# Side-chain swaps in a minibinder against a pyridoxamine 5'-phosphate oxidase family protein

The starting design was a helical minibinder of 64 residues that laid a loop and two helices against its target, a pyridoxamine 5'-phosphate oxidase family protein from Propionibacteriaceae. All structures and outcomes were computed, and none was measured experimentally.

Target sequence: MAIPRDDFVRYVTDHPLGVVSTHDAERGPEAALLTLAPLPDGDVLFDTQVSSRKAHNLAADPRVALVIGTTEESSIQVEGTAAFPADAAEQRAWAAAYEARFPDSQAADAAFTIVRVHPHWLRHYIVGDTIHEGPVDWA

Starting binder: MSFLDEVLEYAVEKYGMDPDSGALVKLLFKHAAEYYPDVNLDNEEEMKRTAKEVVDEIFKELSK

A model of the two together, with the target as the first chain:
Amino acid sequence: MAIPRDDFVRYVTDHPLGVVSTHDAERGPEAALLTLAPLPDGDVLFDTQVSSRKAHNLAADPRVALVIGTTEESSIQVEGTAAFPADAAEQRAWAAAYEARFPDSQAADAAFTIVRVHPHWLRHYIVGDTIHEGPVDWA
Amino acid sequence: MSFLDEVLEYAVEKYGMDPDSGALVKLLFKHAAEYYPDVNLDNEEEMKRTAKEVVDEIFKELSK
């Protein structure tokens, strides 16, 4: 069973460093380490340059995996679907939410886009504890 | 090569940091700015050593 939405949001708030994995049809899987900000509904935001490989990869294939947190005691693995803002107003809104967590990011700059990941499967691992995993069922 | 170039290069090489992440790059550079008064820009070895310390510190902090 996936963990509750509020627990997931709290985890991403407290552990903002994560790996994003995307896929290119020719190069295969690609991954990089960056910062994540959660939304109250459980979606996860990150910024990236519009010219980045991951922006290109996600435009062609929106499937994304995340590993959130670091190695010491816990992690959350995510399988999700990425979306780009539908228009400039949505980009400003997602950028504002991201900048609330990362005030110096300048995420509204035209060189960057905000990617929104909608989780549909989670695995929460805590060293020495029961694994909580499964489809997201947050209403 | 500038101090900030050394900081960015080391973060990418050691930690797999995404240089296309605007937020993470700016967090890194903000932390690096705290070391500017102490960095001898004419001493390449001191500059590189300080860059490594800055990067290791911020990634340790983000990993807590």
């Amino acid at each position: 069973m996936a963990i509750p939405r509020d627990d997931f949001v709290r985890y991403v708030t407290d552990h903002p460093l994560g790996v994003v994995s995307t896929h290119d049809a020719e190069r295969g899987p690609e991954a990089a380490l960056l910062t994540l900000a959660p939304l109250p509904d459980g979606d996860v935001l990150f910024d990236t340059q519009v010219s980045s490989r991951k922006a290109h990869n996600l435009a062609a294939d929106p499937r994304v995996a995340l590993v959130i947190g670091t190695t010491e005691e816990s992690s959350i693995q995510v399988e999700g679907t990425a979306a780009f803002p539908a228009d400039a107003a949505e980009q400003r809104a997602w950028a504002a939410a991201y900048e609330a967590r990362f005030p110096d990011s300048q995420a509204a700059d035209a060189a960057f886009t905000i990617v929104r990941v909608h989780p549909h499967w989670l695995r929460h691992y805590i060293v020495g504890d029961t694994i909580h995993e499964g489809p997201v069922d947050w209403a | 090569m500038s101090f900030l170039d050394e900081v960015l290069e080391y973060a990418v090489e050691k930690y797999g940091m995404d240089p296309d992440s605007g937020a993470l790059v700016k967090l890194l550079f903000k932390h690096a700015a705290e070391y500017y008064p102490d960095v001898n820009l004419d001493n390449e070895e001191e500059m590189k050593r300080t860059a490594k310390e800055v990067v290791d510190e911020i990634f340790k902090e983000l990993s807590k």

The binder's loop paired backbone to backbone with target Leu33 and Gln49, and its Asp18 formed a salt bridge with target Lys54. The second helix began against target Asp47 and ran past Tyr98, Phe102 and Asp104, while the third covered target Leu17. Every swap was made in the binder, starting from the best design so far, called the baseline.

Trial 1. Asparagine in place of Ser21 ranked better and became the baseline. Serine had only grazed the target, whereas asparagine rested against target Leu34 and hydrogen-bonded with Thr35, Asp47 and Tyr98. Its longer amide, both donor and acceptor, probably reached polar groups that serine could not. Binder Asp20 also gained a salt bridge to target Lys54, while binder Leu24 and Leu27 lost some packing.

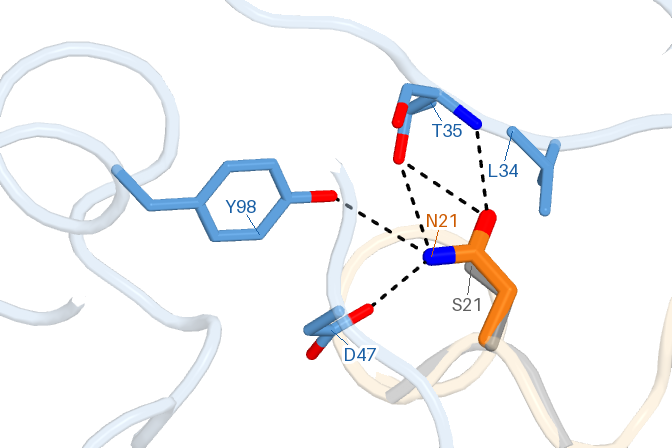
Asparagine in place of Ser21, with the old side chain gray, the new one orange and target Leu34, Thr35, Asp47 and Tyr98 blue. These views use one predicted model apiece and draw its polar contacts as dashes; the text counts only contacts that most of the models share.

Trial 2. Tryptophan in place of Asn21, with arginine in place of Lys30, ranked far worse. No reliable complex was predicted. The bulky indole may not have fitted asparagine's polar site, but its effect could not be separated from altering the lysine that paired with target Asp104.

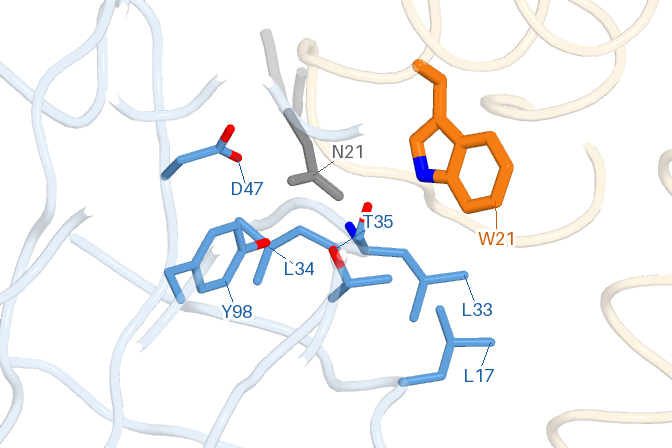
Tryptophan in place of Asn21, overlaid on the earlier pose near target Thr35, Asp47 and Tyr98.

Trial 3. With lysine in place of Asp20, the design ranked far worse and could not be placed with confidence. Aspartate had lain against target Gln49 and Ser52 and paired with Lys54, which a positive side chain would plausibly repel.

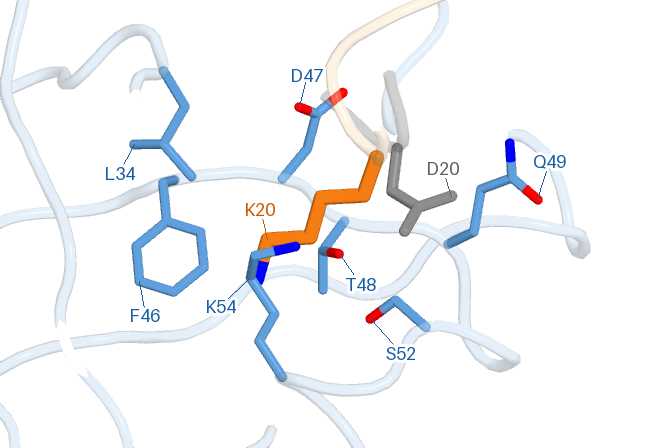
Lysine in place of Asp20, overlaid on the earlier pose near target Gln49, Ser52 and Lys54.

Trial 4. Leucine in place of Lys64 ranked worse. The binder's last residue exchanged a backbone hydrogen bond to target His15 for packing against target Leu17. The nonpolar contact apparently did not make up for the polar one.

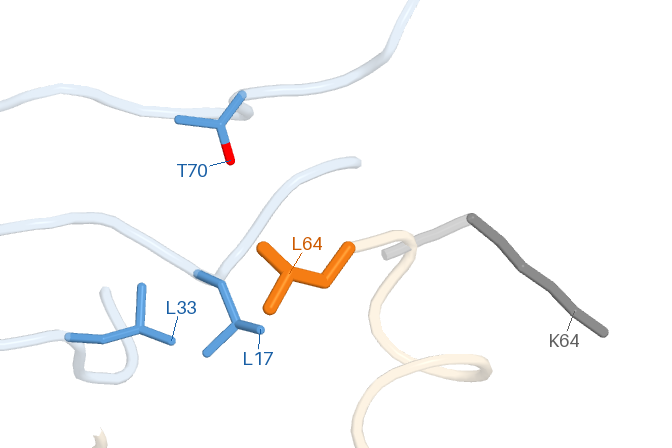
Leucine in place of Lys64 near target Leu17, Leu33 and Thr70, with the old binder overlaid on the new pose.

Trial 5. Histidine in place of Asn21 and arginine in place of Lys26 together ranked far worse, leaving the binding mode uncertain. A rigid ring may have failed to reproduce asparagine's hydrogen bonds, although the lysine that lay along target Asp104, Ser105 and Gln106 had changed too.

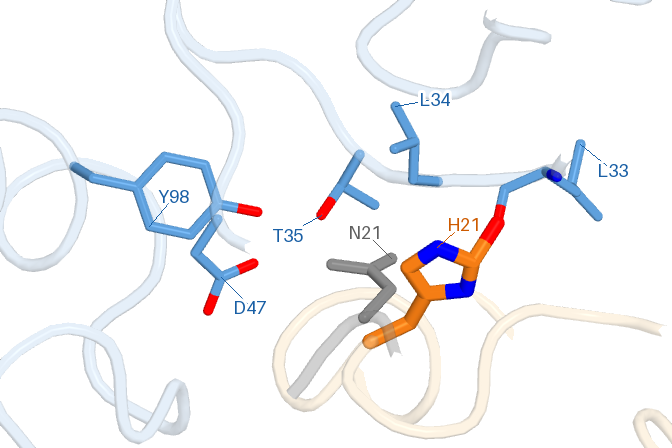
Histidine in place of Asn21, with target Leu34, Thr35, Asp47 and Tyr98.

Trial 6. Methionine in place of Ala23 ranked far worse. It kept alanine's contacts with target Asp47, Tyr98, Phe102 and Ser105 and added Asp104. However, binder Asn21 lost its hydrogen bond to target Tyr98, and binder Asp20 lost its salt bridge. Despite some gains nearby, the longer side chain probably disturbed the seating of the loop.

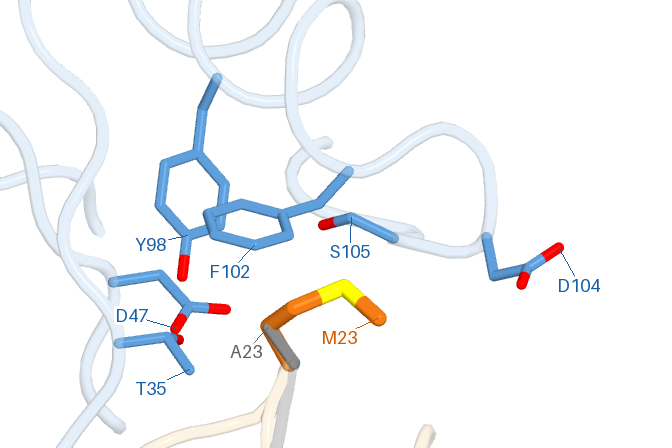
Methionine in place of Ala23, with target Tyr98, Phe102, Asp104 and Ser105.

Trial 7. A design with glutamine in place of Leu24 and arginine in place of Lys64 ranked far worse. It gave no dependable pose. Leucine had rested on target Thr35, near Leu17 and Leu34, a surface that may suit an amide poorly, but neither swap was tested alone.

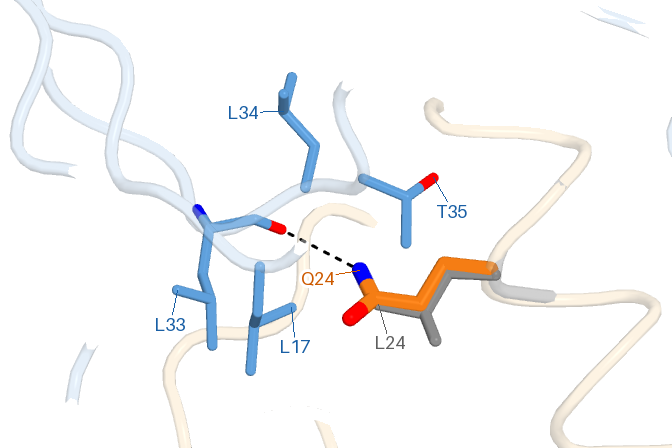
Glutamine in place of Leu24, with target Leu17, Leu33, Leu34 and Thr35.

Trial 8. Serine in place of Asn21, combined with arginine in place of Lys64, ranked worse. Serine still touched target Leu34 but lacked the hydrogen bonds to Thr35, Asp47 and Tyr98, and binder Asp20 lost its salt bridge. This agreed with trial 1, though losing the terminal bond to target His15 may have contributed.

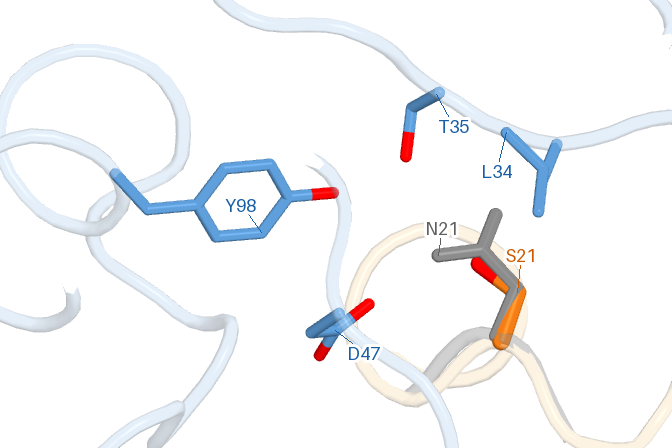
Serine in place of Asn21, with target Leu34, Thr35, Asp47 and Tyr98.

Trial 9. Glutamate in place of Asp18 ranked far worse, and no trustworthy placement emerged. Aspartate had packed against target Ala32, paired with the Leu33 backbone and bridged to Lys54. Because the charge was unchanged, the extra methylene probably spoiled a close geometric fit.

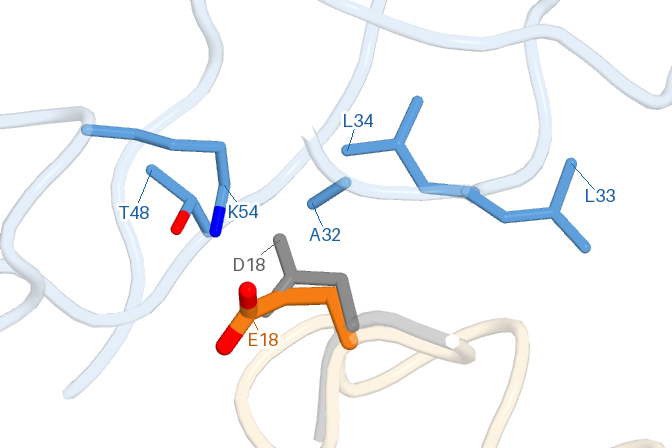
Glutamate in place of Asp18, with target Ala32, Leu33 and Lys54.

Trial 10. With tyrosine in place of Lys64, the design ranked worse. Tyrosine leaned on target His15, but the backbone hydrogen bond to that residue disappeared. As with leucine, packing seemed a poor substitute.

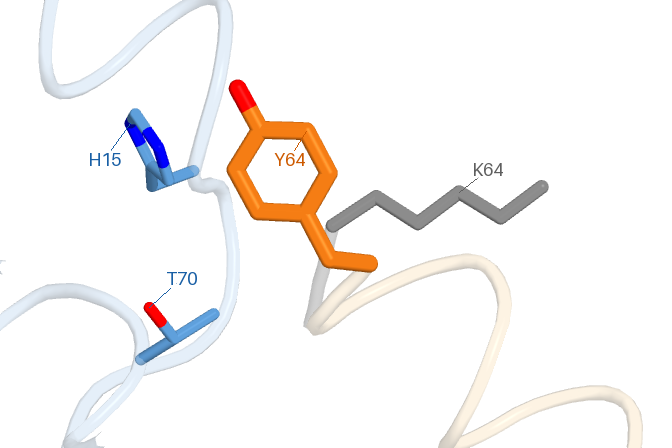
Tyrosine in place of Lys64, with target His15 and Thr70.

Trial 11. Leucine in place of Asp20 ranked far worse, with the binder's position unresolved. Leucine is uncharged, so repulsion alone could not explain both results here. The site formed by target Gln49, Ser52 and Lys54 more likely favored a short, polar, preferably acidic residue.

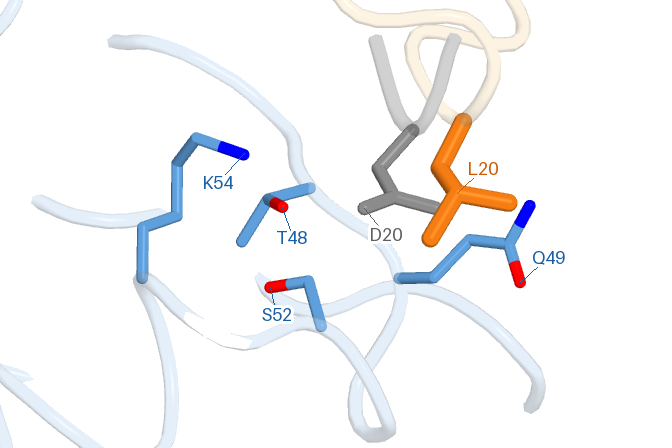
Leucine in place of Asp20, overlaid on the earlier pose near target Gln49, Ser52 and Lys54.

Trial 12. Glycine in place of Lys26 ranked better and was carried forward. Lysine had packed along target Asp104, Ser105 and Gln106, whereas glycine scarcely reached Asp104. The lost contacts did not explain the gain, though the long side chain may have crowded this target loop.

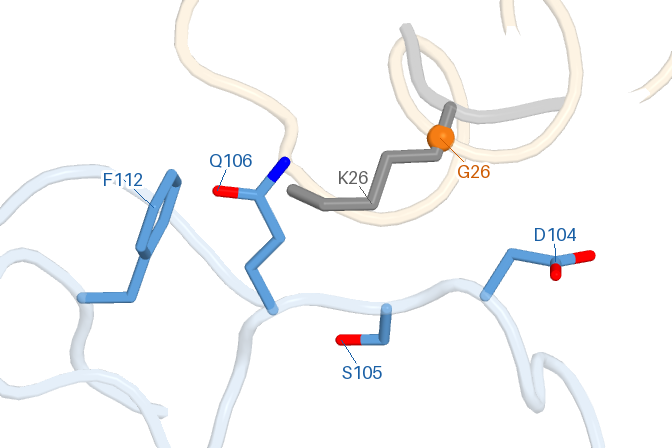
Glycine in place of Lys26, with target Asp104, Ser105 and Gln106.

Trial 13. Alanine in place of Ser63 ranked about level with the baseline and was not kept. Serine had brushed target Leu17, and alanine lay just as lightly by Thr70 and Thr71, suggesting that the hydroxyl contributed little in this design.

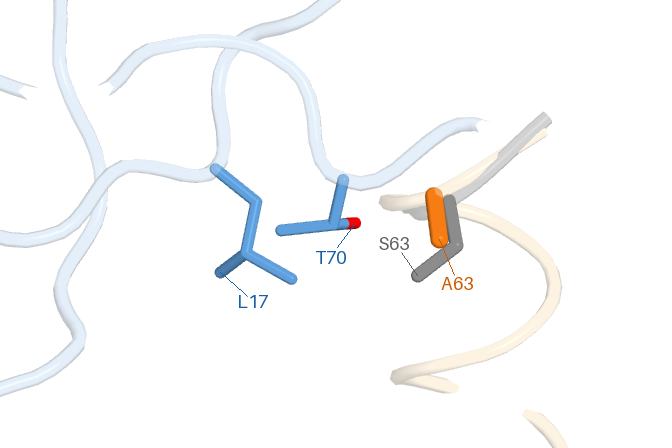
Alanine in place of Ser63, with target Leu17 and Thr70.

Trial 14. Asparagine in place of Gly22 and glutamine in place of Leu24 ranked far worse, yielding no reliable complex. Glycine's backbone had bonded to target Asp47, perhaps leaving little room for a side chain. The glutamine, shared with trial 7, could equally have been responsible.

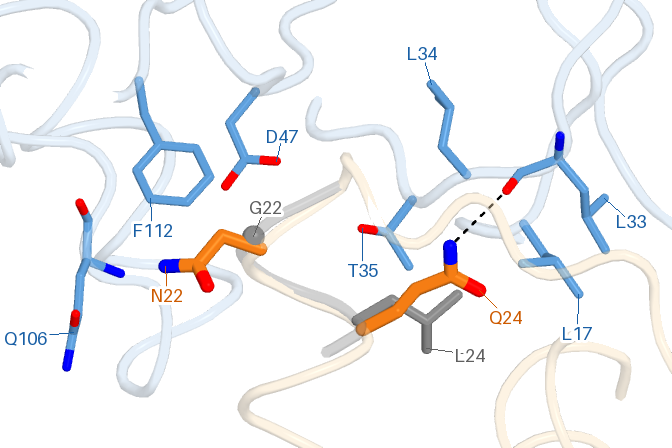
Asparagine in place of Gly22 and glutamine in place of Leu24, with target Leu17, Thr35 and Asp47.

Trial 15. Lysine in place of Leu27, with tyrosine in place of Lys30, ranked far worse. Tyrosine kept contact with target Asp104 but could not form the salt bridge, and the new lysine hardly reached that aspartate. Binder Lys64 also lost its bond to target His15. The missing charge pair was a plausible cause, although the swaps were not separated.

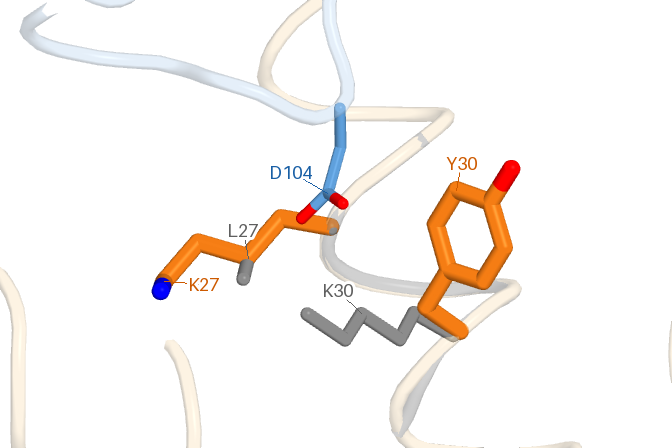
Lysine in place of Leu27 and tyrosine in place of Lys30, with target Asp104.

Trial 16. Alanine in place of Met17 and glycine in place of Ala23 ranked better, and both entered the baseline. Binder position 17 stayed in marginal contact with target Leu33. Glycine gave up packing against target Tyr98, Phe102 and Ser105 but kept its bond to Asp47. Binder Asn21 gained a bond to that aspartate's backbone, the binder's Leu24 backbone bonded to target Thr35, and binder Leu27 met target Phe102 again. Closer seating of the helix would fit trial 6, but neither swap could be credited alone.

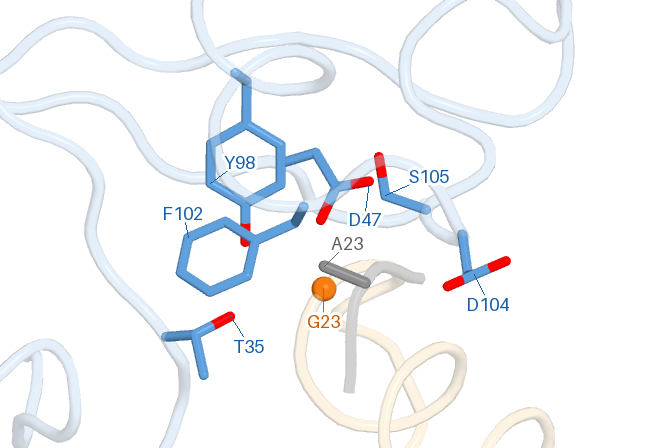
Glycine in place of Ala23, with target Thr35, Asp47, Tyr98 and Phe102.

Trial 17. Proline in place of Ser63 ranked worse. In this baseline, serine hydrogen-bonded to target Thr70, whereas proline lay against target Pro16. Since alanine had been tolerated earlier, distortion of the helix end may have mattered more than the missing hydroxyl.

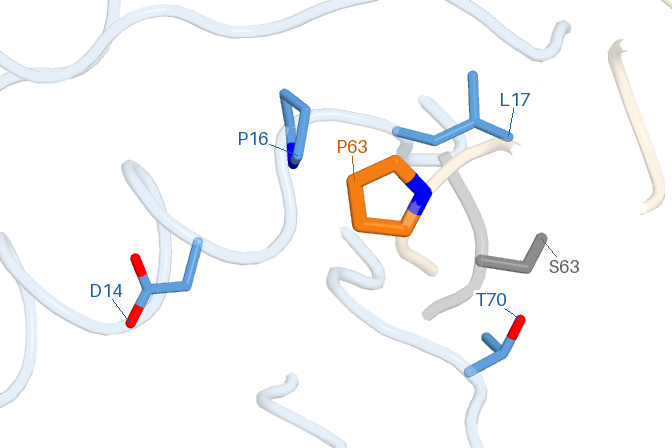
Proline in place of Ser63, with target Pro16, Leu17 and Thr70.

Trial 18. With histidine in place of Glu6 and isoleucine in place of Phe59, the design ranked better and became the baseline. Position 6 made no lasting target contact in either form. Isoleucine kept the packing against target Leu17 but left Leu33, which regained its backbone pairing with binder Gly16, while binder Asp20 lost its salt bridge. The smaller side chain may have let the loop settle, though an indirect effect of histidine remained possible.

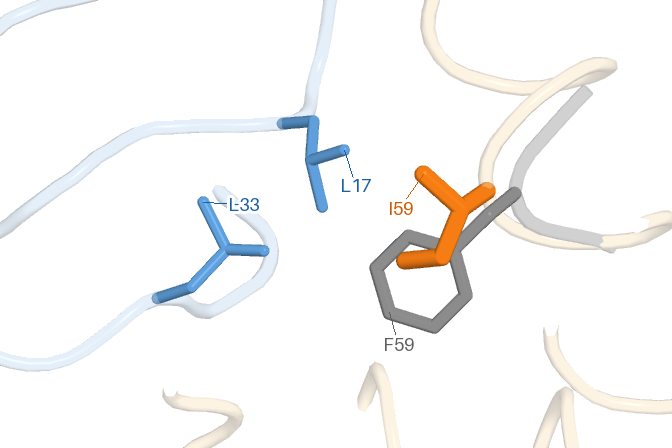
Isoleucine in place of Phe59, with target Leu17 and Leu33.

Trial 19. Lysine in place of Asn21 and valine in place of Leu62 ranked far worse, and the pose was uncertain. Lysine's side chain cannot accept hydrogen bonds as asparagine's does, and valine may have fallen short of target Leu17. Either could have been the cause.

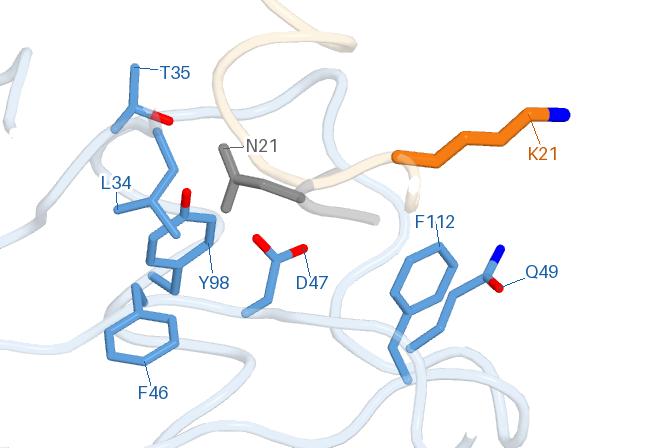
Lysine in place of Asn21, with target Thr35, Asp47 and Tyr98.

The best design came from trial 18 and ranked far better than the start, with a confidently predicted interface. It carried the new residues His6, Ala17, Asn21, Gly23, Gly26 and Ile59.

Final binder: MSFLDHVLEYAVEKYGADPDNGGLVGLLFKHAAEYYPDVNLDNEEEMKRTAKEVVDEIIKELSK

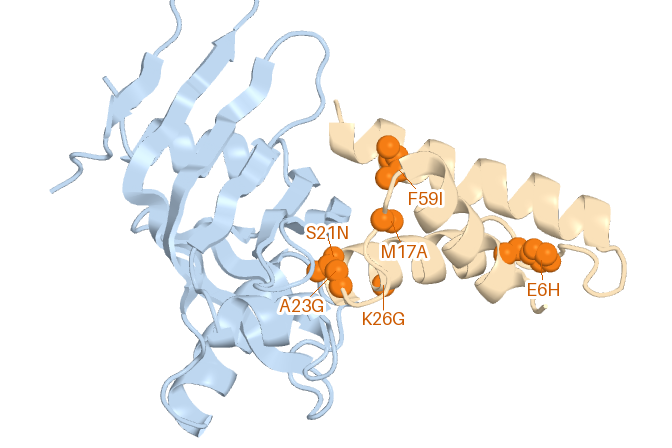
The final complex, with the target pale blue, the binder pale orange and side chains that differ from the start as orange spheres.

The predictions favored a binder loop that paired with the target backbone at Leu33 and Gln49 and carried short polar side chains. These were aspartate at 18 for target Lys54, aspartate at 20 beside target Gln49 and Ser52, and asparagine at 21 for target Thr35, Asp47 and Tyr98. In the second helix they favored glycine at 26 and, on evidence from paired swaps, glycine at 22 and 23, leucine at 24 and 27, and lysine at 30 opposite target Asp104. Aliphatic residues at 59 and 62 covered target Leu17, while binder Ser63 and Lys64 bonded to target Thr70 and His15. The predictions argued against lengthening binder Asp18, making position 20 basic or nonpolar, adding bulk at 23 and probably 21, placing proline at 63, or trading the terminal hydrogen bond for packing.